Shaping a minibinder against an actinomycete arsenate reductase

How can a small helical protein grip a surface where short apolar side chains lie among charged ones? This site on an arsenate reductase from Actinomycetes is mostly helical, and it mixes alanines, a proline, a leucine and a valine with acidic residues, arginines and both ends of the chain. Covering apolar groups frees water, but covering polar ones carries a cost unless they find new partners.

Target sequence: MTSWTPDACTLPTAEQPLRVAEFDALFADAVQRVERPGDGRLRLVLDGAAEERARELAERETRCCSFFTFAFTSAREGEDTVVMEVTVPDEHAAVVEAMADRAEAVRSTS

Starting binder, 94 residues: NEEDEELTPEERREVRRFIRILERLLRRYERSARRLGVPGALRDIREMRRLLRLLRRARTRRAKRELIERIAFLYDRIIRRLEYYRRKAEEAAQ

Predicted starting complex, target first:
């Protein structure tokens, strides 16, 4: 399975596909838009109903891959959406690019 | 060795969760594959469902790892093929 998780993550190799599947399920269920600001940042515009689920998944990922920073902000007034911003240090910029590619691929197959 | 050990209750719960997630995703992908007429995707989905049934019965860490590796390979092929044909269909509609 093509994985966006780098060698620096502490997840055992056998558990990486499970984590990728969890993120793919979130992407398929909730991602409305993928935005790429650059500079090791990725913004996922999610259905607002998915916020709690997304926060729980982000917490678990941070425990295993501490170089991720997840931030959640409300989208524009009148939209039931939440923006999940994923940030990594420059040396891991390829990780968020791979994550963005996967989020776009999986959301588009819906 | 450790790979021949039986799965713990926690590991079994994780496997069941993984199976539930993938079964739901495959239902979505199956609908998309039918709508787009994607060659080979339905066959890969059927094979992946077969592997998920075997994974449910896996007793050892070795069996789990080997099945997950095969599942991961088919999964990646399915989503890449669906993306390709979706793009092709969008281009043809211009």
């Amino acid at each position: 399975m093509t994985s966006w998780t780098p060698d620096a993550c502490t997840l055992p190799t056998a558990e990486q596909p499970l984590r990728v599947a969890e993120f793919d399920a979130l992407f398929a269920d909730a991602v409305q838009r993928v935005e790429r600001p650059g500079d090791g940042r990725l913004r996922l515009v999610l259905d607002g109903a998915a916020e709690e689920r997304a926060r729980e998944l982000a917490e678990r990922e941070t425990r295993c891959c501490s170089f991720f920073t997840f931030a959640f902000t409300s989208a524009r007034e009148g939209e039931d959406t939440v923006v999940m911003e994923v940030t990594v240090p420059d040396e891991h910029a390829a990780v968020v690019e791979a994550m963005a590619d996967r989020a776009e691929a999986v959301r588009s197959t819906s | 060795n450790e790979e021949d050990e039986e799965l713990t209750p926690e590991e079994r719960r994780e496997v069941r969760r993984f199976i539930r997630i993938l079964e739901r995703l495959l239902r979505r992908y199956e609908r998309s594959a039918r709508r787009l007429g994607v060659p080979g995707a339905l066959r890969d989905i059927r094979e992946m469902r077969r592997l998920l049934r075997l994974l449910r019965r896996a007793r050892t860490r070795r069996a789990k790892r080997e099945l997950i590796e095969r599942i991961a390979f088919l999964y990646d092929r399915i989503i890449r093929r669906l993306e390709y044909y979706r793009r092709k269909a969008e281009e043809a509609a211009q």

Nothing here is measured in a laboratory: all structures and effects on binding are computational predictions. The binder meets the target with its first and third helices. Every change is to the binder, and each mutant is made from the running best and compared with it.

1. What happens if we change Glu14 to Phe? This first-helix glutamate rests on the target's Leu18, close to the like charge of its Glu15. Prediction: the modelled interface improves, and the mutant becomes the running best. Phe14 lies against both residues, while the binder's Arg35 gains a hydrogen bond to the backbone of the target's Ser110. Trading repulsion for apolar contact probably explains the gain.

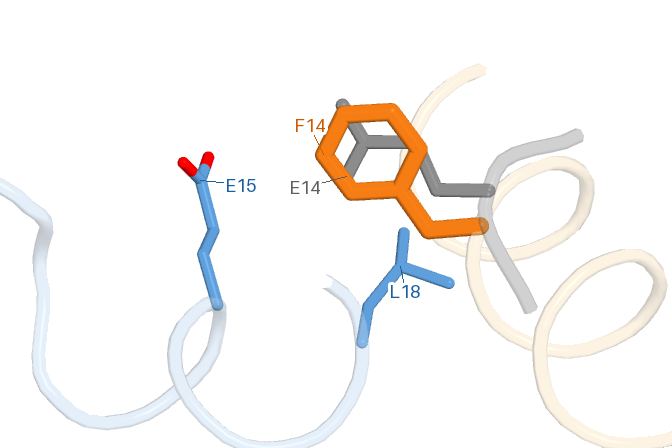
Glu14 to Phe beside the target's Glu15 and Leu18, with the old side chain gray, the new one orange and target residues blue. Each close-up shows one of several predicted models, with close polar atoms joined by dashes; a bond that most other predictions lack is treated as absent in the text.

2. How about Arg24 to Pro, in the same helix? The arginine forms a salt bridge with the target's Asp29 but also sits near its Arg53. Prediction: binding is boosted, and the proline is carried forward. Pro24 makes no lasting contact, though the binder's Leu22 now meets the target's Ala21. Relief of repulsion or an adjusted helix may contribute, but the contacts do not really explain a gain from a residue that usually disrupts helices.

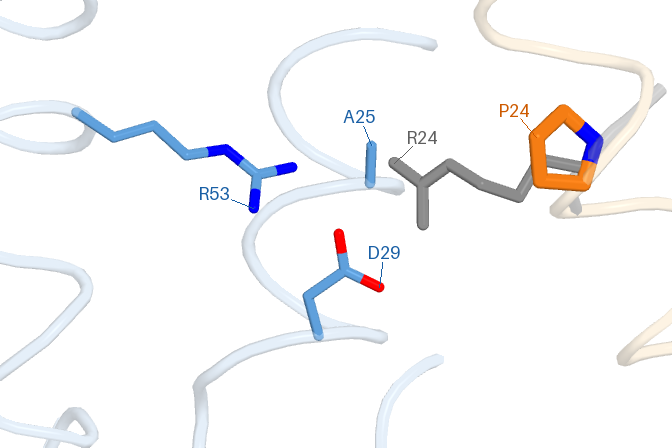
Arg24 to Pro, with the target's Ala25, Asp29 and Arg53.

3. What follows from Leu25 to Asn? This first-helix leucine leans on the target's Asp24 and Ala25. Prediction: affinity decreases sharply. Asn25 hydrogen-bonds to the backbone of the target's Ala21, but the leucine's packing is gone, and the binder's Arg28 loses bonds to the target's Ala28, Arg107 and Thr109. A new polar bond apparently cannot repay these losses.

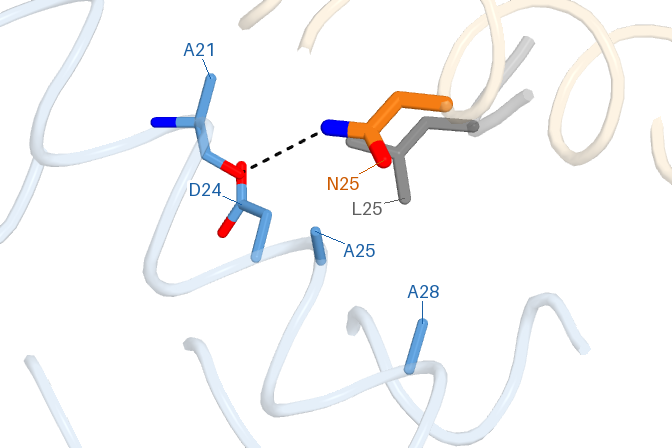
Leu25 to Asn among the target's Ala21, Asp24, Ala25 and Ala28.

4. Does Glu83 to Asp matter? The glutamate, on the third helix, rests against the target's Ala105. Prediction: affinity is essentially unchanged, and the running best stays. Asp83 touches the same alanine, and the binder's Ile79 picks up the target's Val106. The length of this acid seems to matter little.

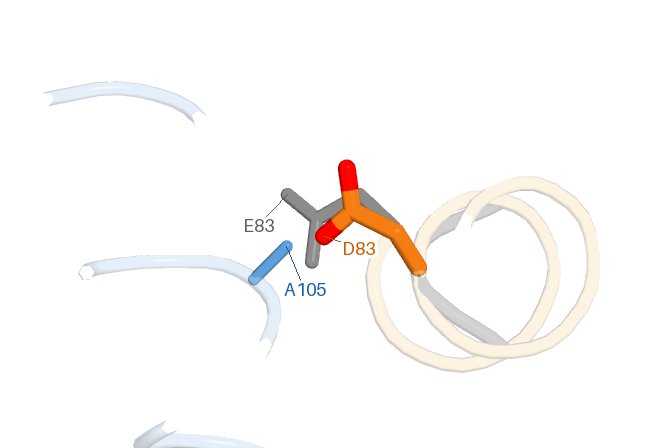
Glu83 to Asp next to the target's Ala105.

5. What if we combine Ser32 to Glu, Tyr75 to Asp and Ile79 to Ala? First-helix Ser32 touches the target's Thr109 and bonds to its backbone. On the third helix, Tyr75 packs against and hydrogen-bonds to the target's Asp24, while Ile79 grazes its Asp24, Arg102, Ala105 and Val106. Prediction: the mutant scores far below the running best. No reliable binding arrangement emerges. Placing an acid opposite the target's Asp24 is a plausible problem, but the changes cannot be separated.

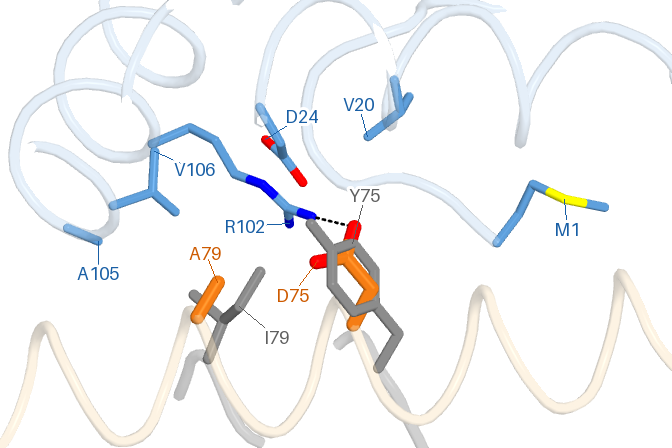
Tyr75 to Asp and Ile79 to Ala, with the target's Met1, Val20, Asp24, Arg102, Ala105 and Val106.

6. How does the binder fare with Phe18 to Arg, Leu25 to Glu and Glu83 to Asp? First-helix Phe18 covers the target's Pro17 and Leu18, Leu25 its Asp24 and Ala25, and Glu83 its Ala105. Prediction: affinity is much lower. The binder cannot be placed with confidence. Since Asp83 alone is neutral, suspicion falls on the charges replacing apolar side chains.

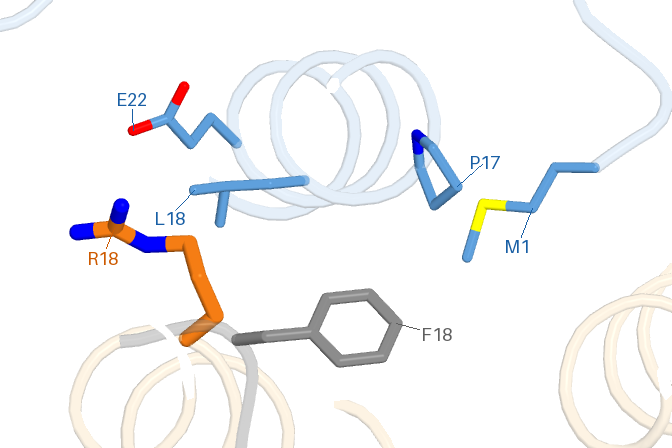
Phe18 to Arg, with the mutant laid onto the earlier design's pose, near the target's Met1, Pro17, Leu18 and Glu22.

7. And Phe18 to Ile by itself, exchanging the ring on the target's Pro17 and Leu18 for a branched chain? Prediction: the modelled interface deteriorates. The binder shifts, Ile18 touches only the leucine, and the binder's Phe14 comes away from the target's Glu15 and Leu18. Being apolar may not be enough here without the breadth of a ring.

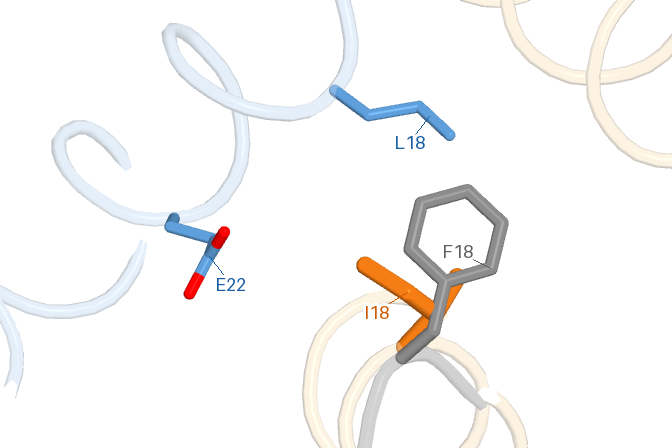
Phe18 to Ile, with the old binder laid onto the new pose, beside the target's Leu18 and Glu22.

8. What does Tyr29 to Gly do? This first-helix tyrosine lies against the target's Thr109. Prediction: binding is diminished. Gly29 has no stable contact. The binder's Arg28 gains a salt bridge to the target's Asp29 but gives up bonds to its Arg107 and Thr109, and the binder's Tyr75 loses its bond to the target's Asp24. The ring may help position its neighbors.

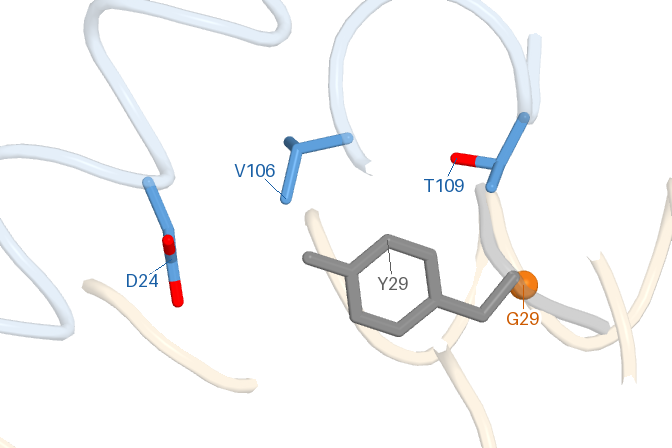
Tyr29 to Gly, with the target's Asp24, Val106 and Thr109.

9. Where does Asp76 to Leu take us? This third-helix aspartate hydrogen-bonds to the target's Thr2 and pairs with its Arg102. Prediction: affinity falls steeply. Leu76 packs against the target's Met1 but can supply neither polar interaction, and the binder's Arg28 loses its bond to the backbone of the target's Arg107. The carboxylate appears to be worth much more than the added apolar contact.

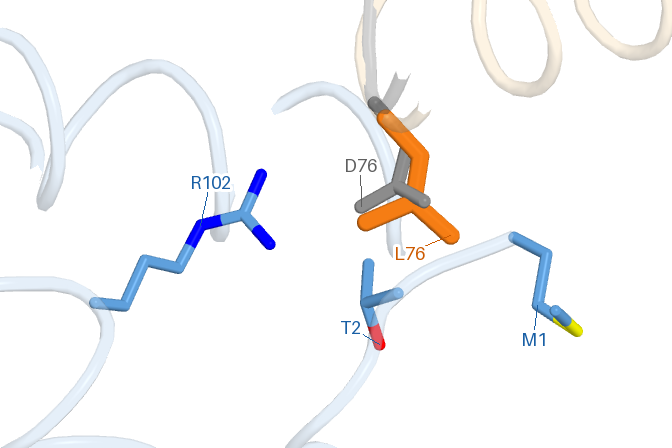
Asp76 to Leu near the target's Met1, Thr2 and Arg102.

10. What about Tyr29 to Thr, putting a smaller hydroxyl-bearing residue where the ring meets the target's Thr109? Prediction: this mutant scores below the running best. Thr29 only brushes that threonine, and the binder's Arg28 again trades its bonds to the target's Arg107 and Thr109 for a salt bridge with Asp29. Together with the glycine result, this suggests that position 29 needs bulk and reach.

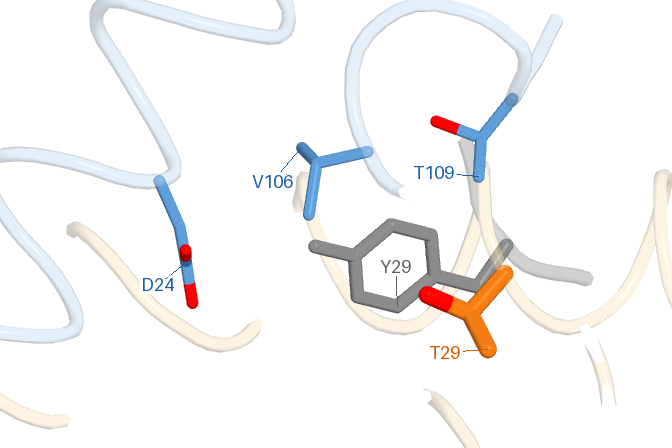
Tyr29 to Thr, with the target's Asp24, Val106 and Thr109.

11. What comes of Phe18 to Ile, Ala72 to Leu and Arg86 to Lys together? Phe18 sits on the target's Pro17 and Leu18, while third-helix Ala72 and Arg86 touch its Met1 and Ser108, respectively. Prediction: the modelled interface deteriorates greatly. Yet Ile18 keeps both partners, Leu72 adds the target's Pro17, and Lys86 bonds to the backbone of its Glu104, Ala105 and Arg107. The binder's Phe14, Leu22 and Arg28 each lose some contact. Ile18 is unfavorable alone, but the contacts do not account for a drop this large.

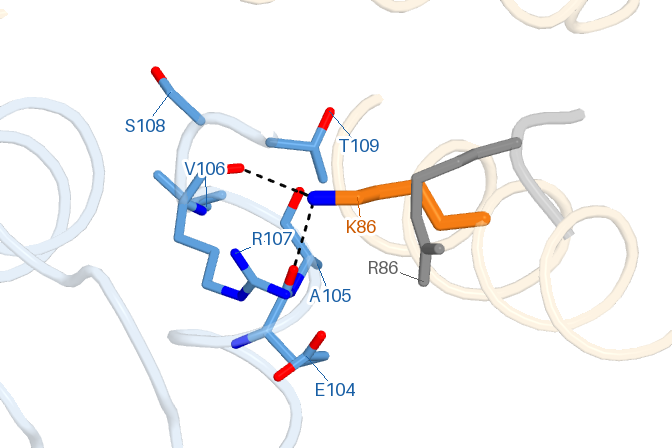
Arg86 to Lys beside the target's stretch from Glu104 to Thr109.

12. Will Arg80 to Gly make a difference? This third-helix arginine just skims the target's Thr2. Prediction: affinity stays about level, so the change is not kept. Gly80 makes no persistent contact, which suggests that the arginine contributes little.

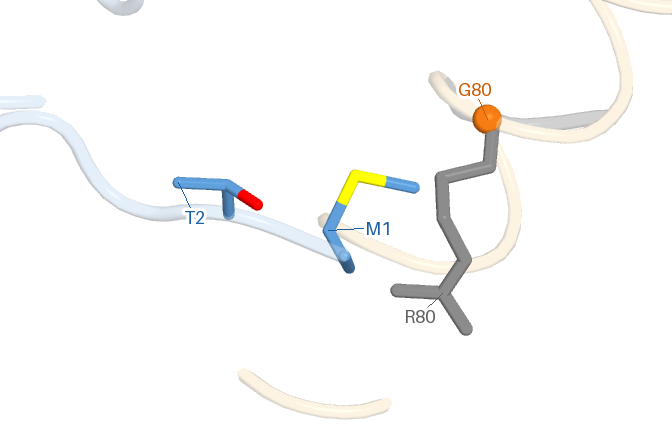
Arg80 to Gly near the target's Met1 and Thr2.

13. What happens with Phe14 to Tyr, Arg28 to Glu and Tyr29 to Glu, all on the first helix? Phe14 touches the target's Glu15 and Leu18, and Tyr29 its Thr109. Arg28 bonds to the target's Thr109 and the backbone of its Ala28 and Arg107, and also lies against its Ser110. Prediction: binding is strongly diminished. The model finds no trustworthy placement. Glutamate cannot donate arginine's hydrogen bonds, which is a likely factor, although this mutant isolates no single change.

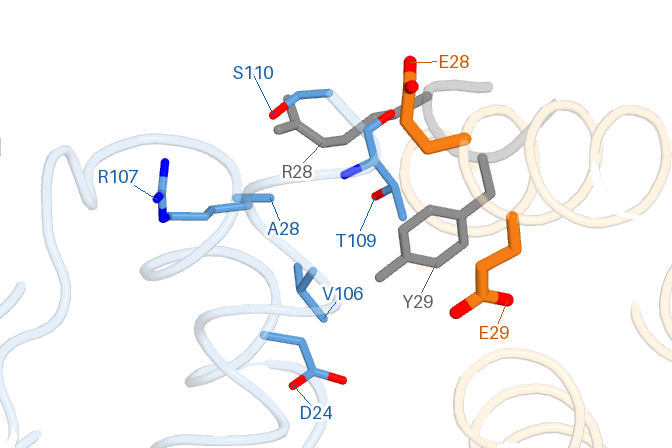
Arg28 to Glu and Tyr29 to Glu, with the target's Asp24, Ala28, Val106, Arg107, Thr109 and Ser110.

14. How do Arg17 to Tyr, Phe18 to Gly and Ile79 to Tyr play out? First-helix Arg17 touches the target's Leu18 and pairs with its Glu22, near its Arg60. Phe18 covers the target's Pro17 and Leu18, and Ile79 has only glancing contacts. Prediction: affinity is lower. The binder moves, Tyr17 and Gly18 find no regular partners, and Tyr79 rests on the target's Arg102. The binder's Glu10 forms salt bridges with the target's Arg19 and Arg60, which seemingly fail to offset the combined losses.

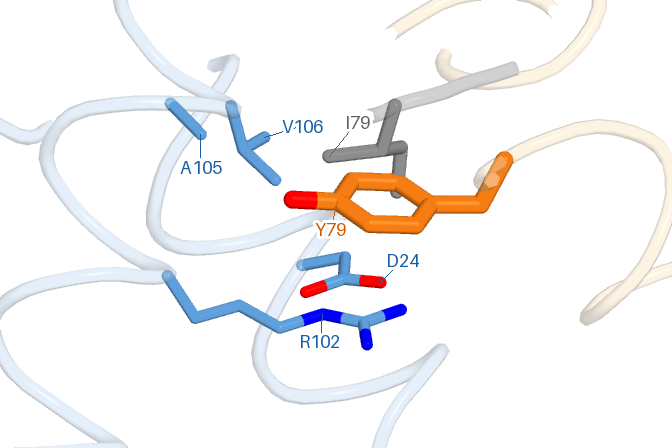
Ile79 to Tyr among the target's Asp24, Arg102, Ala105 and Val106.

15. What do we expect of Phe18 to Tyr, Ser32 to Ala and Arg80 to Glu? Phe18 lies on the target's Pro17 and Leu18, Ser32 touches and bonds to its Thr109, and Arg80 scarcely reaches its Thr2. Prediction: affinity increases, and this becomes the running best. Tyr18 keeps both partners and adds the target's Ala21, Ala32 still touches its Thr109, and Glu80 meets its Met1. The binder's Ile79 also settles on the target's Val106. Broader packing may be responsible, but no one change can take the credit.

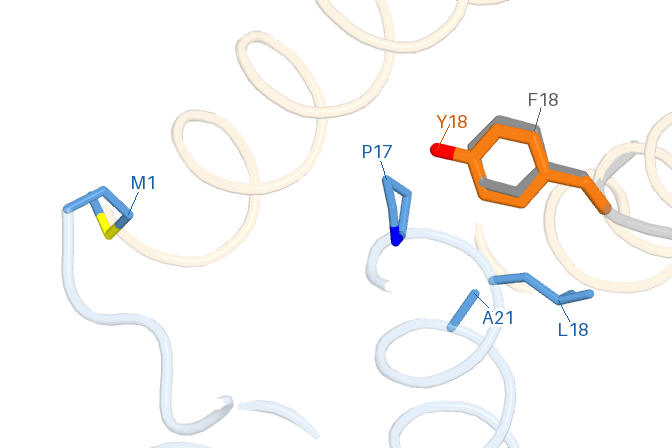
Phe18 to Tyr, with the target's Met1, Pro17, Leu18 and Ala21.

16. What does Leu25 to Asn do in this new setting, where the leucine still rests on the target's Asp24 and Ala25? Prediction: the mutant scores far below the running best. Asn25 again bonds to the backbone of the target's Ala21. The binder's Tyr18 loses that alanine, and its Arg28 loses backbone bonds to the target's Ala28 and Val106. The repeated result suggests that the leucine supports the surrounding interface.

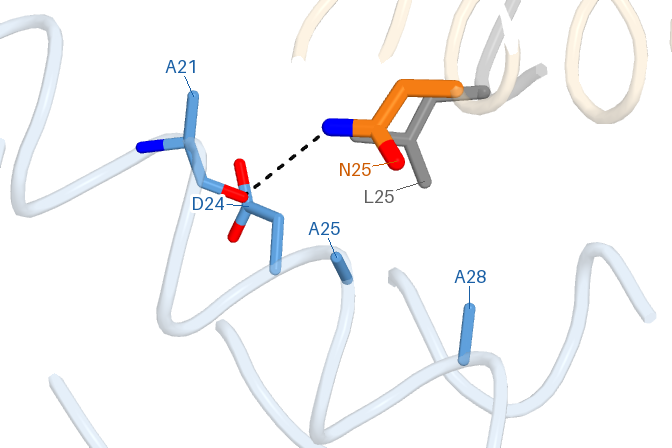
Leu25 to Asn, with the target's Ala21, Asp24, Ala25 and Ala28.

The best design overall is mutant 15, which carries Glu14 to Phe, Phe18 to Tyr, Arg24 to Pro, Ser32 to Ala and Arg80 to Glu. Its interface is confidently modelled, and its predicted affinity is far higher than the starting binder's.

Final sequence: NEEDEELTPEERRFVRRYIRILEPLLRRYERAARRLGVPGALRDIREMRRLLRLLRRARTRRAKRELIERIAFLYDRIIERLEYYRRKAEEAAQ

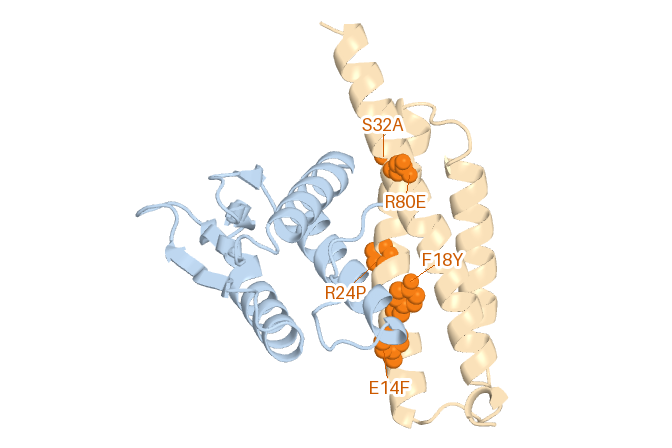
The whole final complex, with the target pale blue, the binder pale orange and side chains that differ from the start as orange spheres.

So what does this target want? On the binder's first helix, the predictions favor aromatic rings at 14 and 18 over the target's Glu15, Pro17 and Leu18, leucine at 25 on its Asp24 and Ala25, and a bulky tyrosine at 29 on its Thr109. The best model also uses Arg17 to pair with the target's Glu22 and Arg28 to hydrogen-bond to its C-terminal stretch, though neither is tested alone. Proline is favored over arginine at 24, for unclear reasons.

On the third helix, the predictions favor an acid at 76, facing the target's Arg102, and retain Tyr75 against its Asp24. Positions 80 and 83 appear more forgiving. The predictions argue against polar residues at 25, small ones at 29, losing the ring at 18, and replacing the carboxylate at 76 with an apolar side chain.